Mutants of a minibinder against an HTH dtxR-type domain-containing protein

The target was an HTH dtxR-type domain-containing protein from Bacillota.

Target sequence: MKQKKSVEDYLKTIYILSKNKDVHGADIARAIGVSRPTVCVSLKALEEEGYILMDDAREVHLTEKGMRIAEETYERHNTLCQLLTELGVDEKTASSDACEMEHAVSNESYQALKALVAEGSGGT

Starting minibinder sequence: GVPETFRYLVRLLRGDEAGARRLMSLIPNAVYDFPHEDDGMSEEAFLNNFLEAMFAHVVRRYGVEDTPENRRRLFAFVRAAFHEMLAAARAQ

All structures and binding effects described here were predicted by computation, and none was measured.

In the presence of Met41Phe and Asn49Val, predicted binding to the target appeared greatly diminished. The binder's loop residue Met41 had only grazed target Ser35, Arg36 and Pro37, while Asn49, on its third helix, had rested against that proline. The mutant could not be placed reliably on the target, and the loss could not be assigned to either mutation alone.

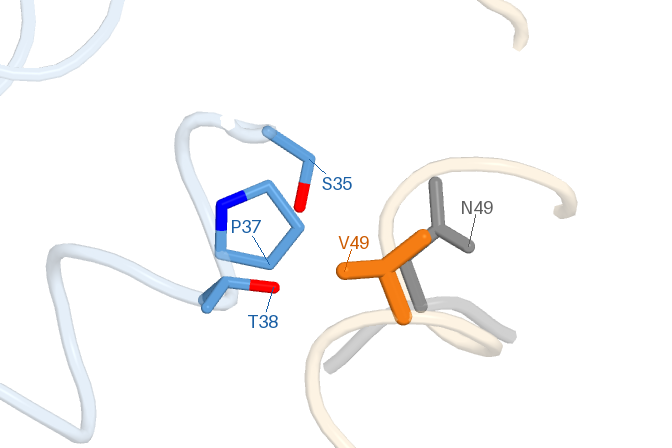
Asn49Val is laid onto the earlier pose near target Ser35, Pro37 and Thr38, with the old side chain gray, the new one orange and target residues blue. Each close-up shows one of several predicted models, with close polar atoms joined by dashes; some don't hold up in repeat predictions, and the text doesn't count them.

Ala53Leu presumably made the binder far inferior to the starting design in modelled binding. Ala53, on the binder's third helix, had lain against target Val41. No dependable binding arrangement emerged with leucine, perhaps because a space suited to a methyl group could not take a large branched side chain.

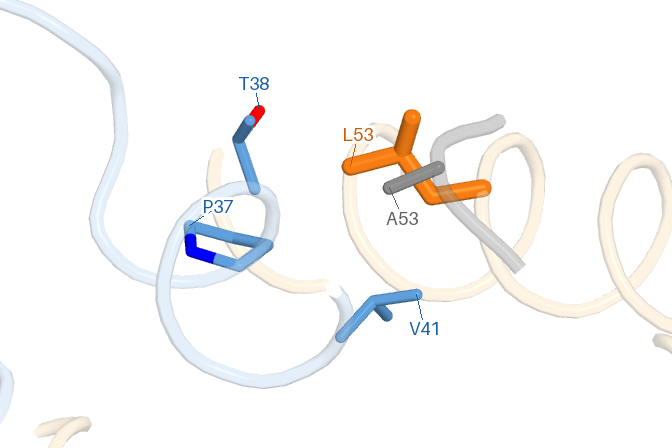
Ala53Leu is shown with target Pro37, Thr38 and Val41.

Phe46Met was a large loss for predicted binding. The phenylalanine ring, also on the third helix, had covered Arg36 and Pro37 of a target helix. The mutant's placement was uncertain, but flexible methionine plausibly lacked the broad, flat surface that packs well against proline and arginine.

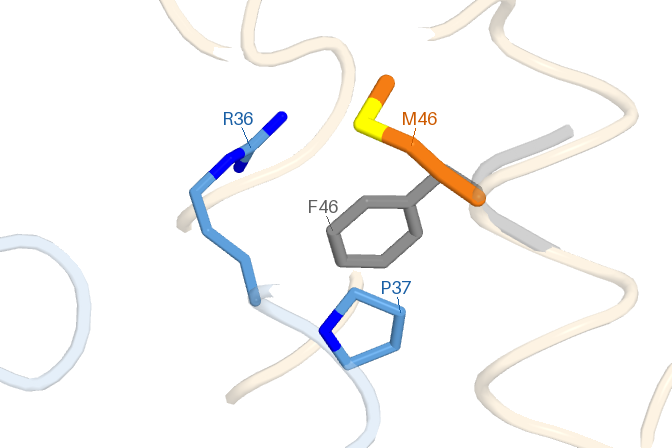
Phe46Met is overlaid on the earlier pose beside target Arg36 and Pro37.

The Phe46Glu mutant was predicted to engage the target far less strongly than the starting design did. Although glutamate could in principle pair with target Arg36, no convincing complex resulted. A complementary charge seemed a poor substitute for a ring lying over target Arg36 and Pro37.

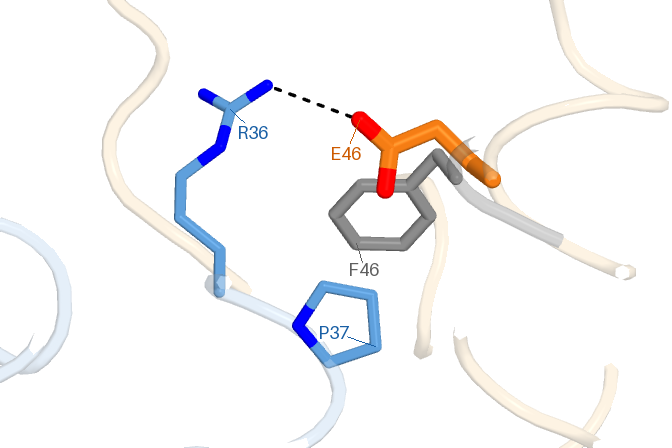
Phe46Glu is shown with target Arg36 and Pro37.

With Asp39Asn and Met54Gly, computed binding appeared sharply diminished, and the starting design remained the best design so far. The binder's loop residue Asp39 had formed a salt bridge with target Arg36, and its Met54 had just brushed target Val41. The mutant had no reliable pose. Either the missing charge or a helix-loosening glycine in the third helix could have been responsible.

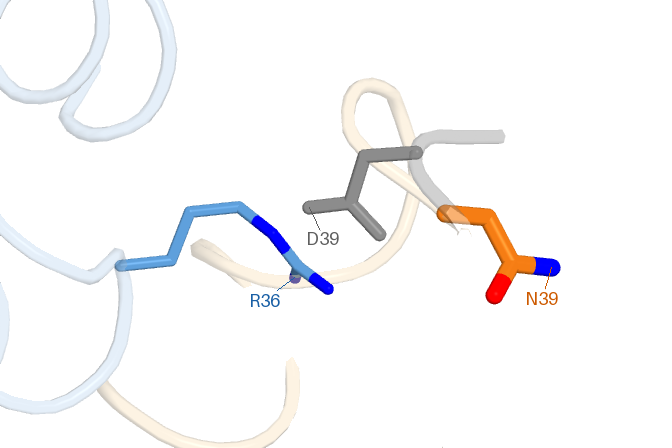
Asp39Asn is overlaid on the earlier pose beside target Arg36.

In terms of predicted binding, Arg22Ser made the binder far superior to the starting design, and it was carried forward. Arg22, on the binder's second helix, had leaned on target Glu48 and formed a salt bridge with it. Serine hydrogen-bonded to that glutamate instead, and binder His57 gained a hydrogen bond to it too. The shorter side chain may have given Glu48 room to meet other partners, outweighing the lost salt bridge.

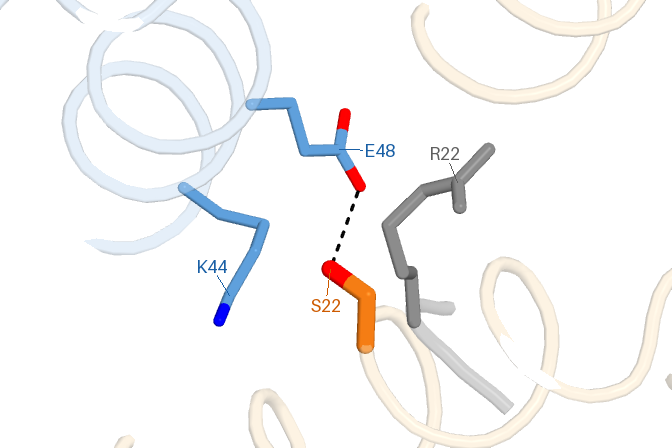
Arg22Ser is shown with target Lys44 and Glu48.

Asn49Glu together with Leu74Phe was roughly binding-neutral in the prediction, and the pair was not kept. Like the asparagine in the best design so far, glutamate hydrogen-bonded to target Ser35 and lay against target Pro37. Position 74, on the binder's fourth helix, made no lasting target contact with either side chain.

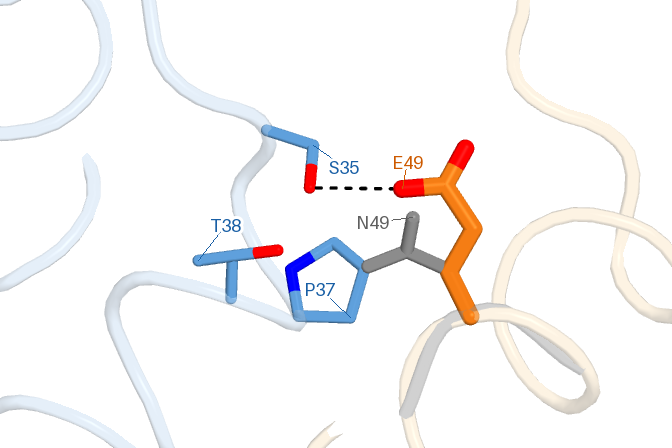
Asn49Glu is shown with target Ser35, Pro37 and Thr38.

The mutant carrying Ser22Asp and Arg60Lys was computed to engage the target far less strongly than the best design so far did. Aspartate replaced the hydrogen bond to target Glu48 with a nearby like charge. Lysine, on the third helix, kept arginine's packing against target Gln3 and added a hydrogen bond. Elsewhere, binder Glu37 lost its salt bridge to target Arg30, binder Met41 its packing against target Pro37, and binder Tyr62 its hydrogen bond to target Glu48. Repulsion seemed the likeliest cause, although the mutations were not separated.

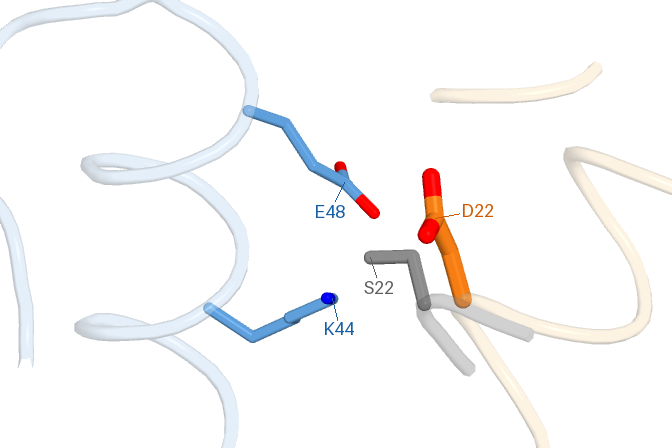
Ser22Asp is shown with target Lys44 and Glu48.

In the presence of Phe46Tyr and Asn49Glu, predicted binding appeared enhanced, and both were carried forward. Tyrosine preserved the ring's packing against target Arg36 and Pro37, and glutamate preserved the contacts with target Ser35 and Pro37. Binder Asp33 gained a salt bridge to target Arg36, while binder Arg61 lost one to target Glu48. The earlier neutral mutant containing Asn49Glu hinted that tyrosine mattered more, but neither mutation was tested alone.

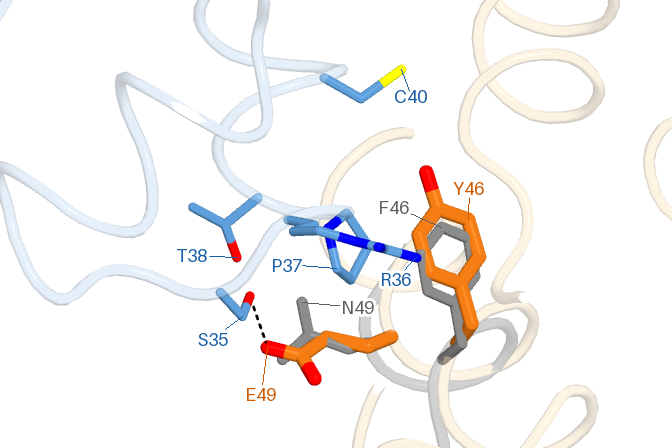
Phe46Tyr and Asn49Glu are shown with target Ser35, Arg36, Pro37, Thr38 and Cys40.

Glu49Leu presumably left the binder on par with the best design so far in modelled binding, and glutamate was retained. Leucine gave up the hydrogen bond to target Ser35 but still touched target Pro37. That bond appeared dispensable, or was offset by hydrophobic packing.

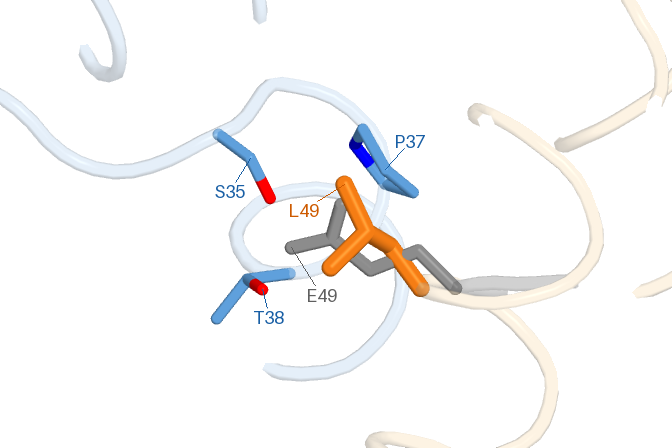
Glu49Leu is shown with target Ser35, Pro37 and Thr38.

His57Ser was a loss for predicted binding. From the binder's third helix, histidine had packed against target Val41 and Ala45 and hydrogen-bonded to target Glu48, whereas serine scarcely reached the valine. Binder Arg61 settled against target Ala45, but binder Leu26 and Tyr62 lost their packing against target Cys40 and Glu48, respectively. Serine was probably too short to do either of histidine's jobs.

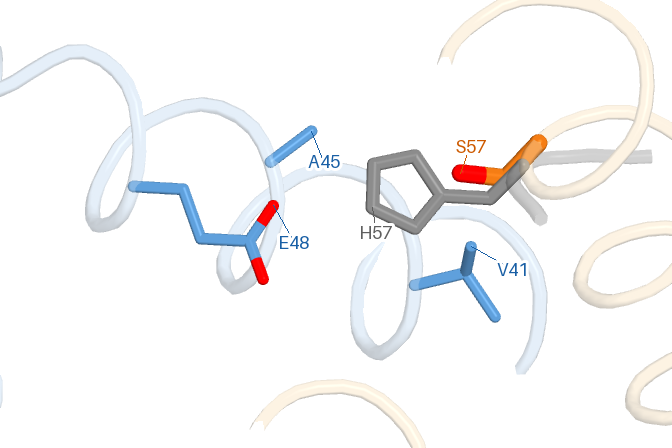
His57Ser is shown with target Val41, Ala45 and Glu48.

The Tyr46Met mutant was predicted to engage the target far less strongly than the best design so far did. Methionine still met target Pro37 but no longer covered target Arg36, which also lost its salt bridge to binder Asp33. Binder Arg61 regained its bridge to target Glu48, without rescuing the design. Like Phe46Met, this suggested that an aromatic ring was needed to span both arginine and proline.

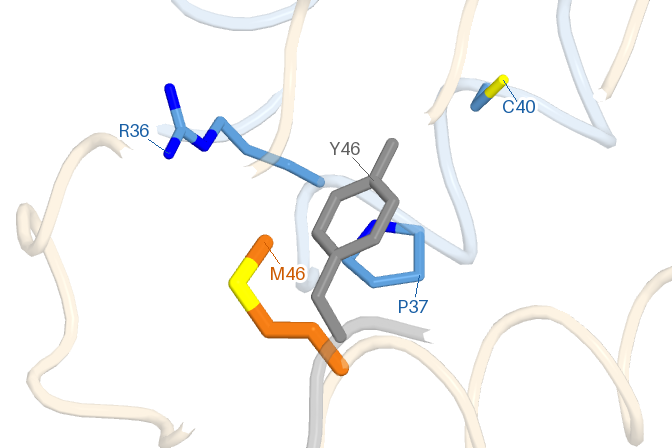
Tyr46Met is shown with target Arg36, Pro37 and Cys40.

With Asn29His, computed binding appeared diminished. Asn29, on the binder's second helix, had hydrogen-bonded to Arg58 on a target strand. Histidine instead pressed against target Met54 and Arg58, and the added packing apparently did not repay the loss of a well-placed polar contact.

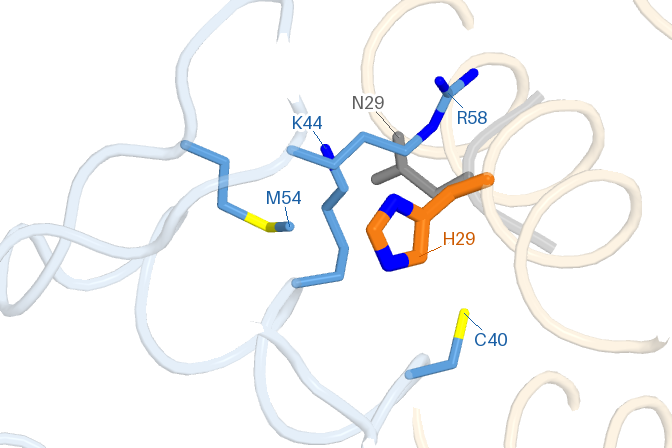
Asn29His is shown with target Cys40, Lys44, Met54 and Arg58.

In terms of predicted binding, Ala30Thr made the binder far inferior to the best design so far. On the second helix, alanine had lightly touched target Cys40, whereas threonine grazed target Lys44 and the whole binder shifted. Binder Thr5 and Phe6 came to rest against target Lys44 and Val41, respectively. Meanwhile, binder Ser22 and Ser25 lost their hydrogen bonds to target Glu48 and Lys44, and binder Leu26 left target Cys40. The branched side chain probably did not fit the original arrangement.

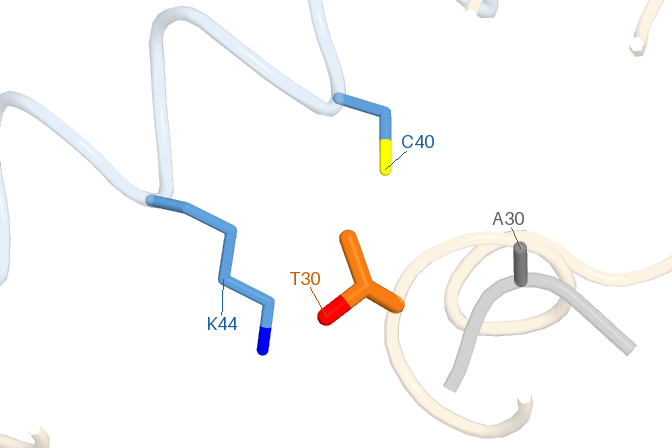
Ala30Thr is shown near target Cys40 and Lys44, with the old binder laid onto the new pose.

Met41Gln was predicted to be about binding-neutral and was not kept. The binder's loop methionine had touched target Pro37, whereas glutamine found no steady partner, and binder Glu49 gained a hydrogen bond to target Thr38. Either the methionine contact contributed little or the new bond made up for it.

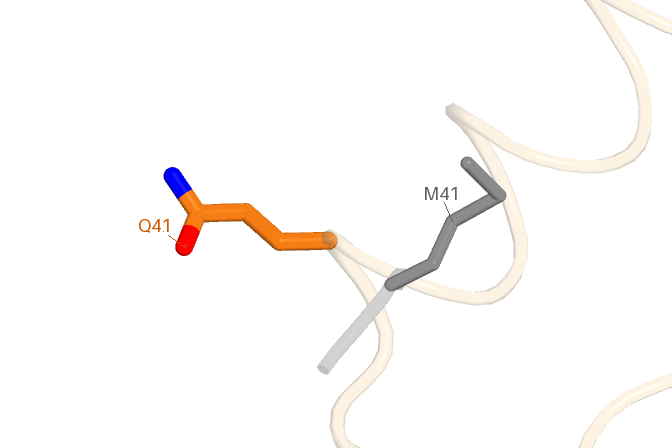
Met41Gln is shown with the old binder laid onto the new pose and no target residue near enough to draw.

The Phe50Tyr mutant was computed to engage the target less strongly than the best design so far did. Both rings reached from the third helix to target Val41, but binder Leu26 lost its packing against target Cys40. The contacts did not fully explain the decline, though the added hydroxyl may have suited this nonpolar patch poorly.

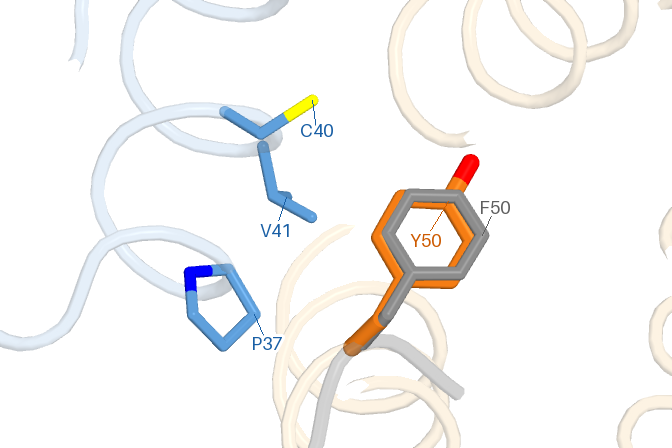
Phe50Tyr is shown with target Pro37, Cys40 and Val41.

The best design overall carried Arg22Ser, Phe46Tyr and Asn49Glu. Its interface was modelled with confidence, and its predicted binding was far better than that of the starting design.

Final sequence: GVPETFRYLVRLLRGDEAGARSLMSLIPNAVYDFPHEDDGMSEEAYLNEFLEAMFAHVVRRYGVEDTPENRRRLFAFVRAAFHEMLAAARAQ

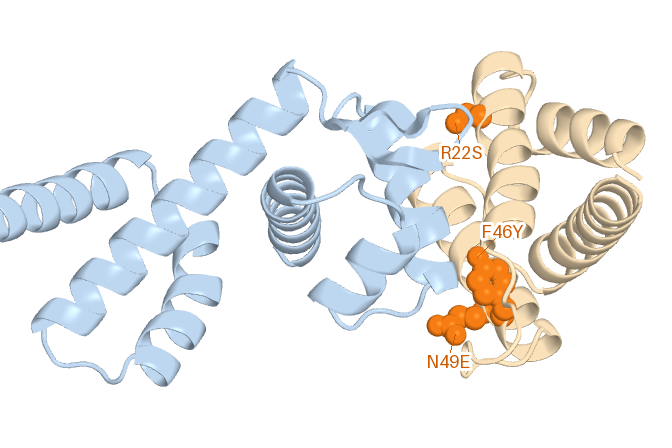
The final complex is shown with the target pale blue, the binder pale orange and the side chains that differ from the start as orange spheres.

Overall, the predictions favored a binder whose second and third helices fitted closely along the target helix bearing Arg36, Pro37, Val41 and Glu48. Over target Arg36 and Pro37, they favored an aromatic ring at binder position 46, with binder Asp33 and Asp39 pairing with the arginine. Around target Cys40 and Val41, they favored small alanines at binder positions 30 and 53 and phenylalanine at 50, alongside the binder's Leu26. Near target Glu48, the preferred binder residues were a small, neutral serine at 22 and a histidine at 57 that could both pack and hydrogen-bond. Asparagine at binder position 29 supplied a hydrogen bond to target Arg58.

Binder positions 41 and 49 were more tolerant, although phenylalanine and valine there fared badly together. The predictions argued against extra bulk at binder positions 30 and 53, losing the ring at 46, a short side chain at 57, histidine at 29, a hydroxyl on the ring at 50 and, less certainly, a negative charge facing target Glu48.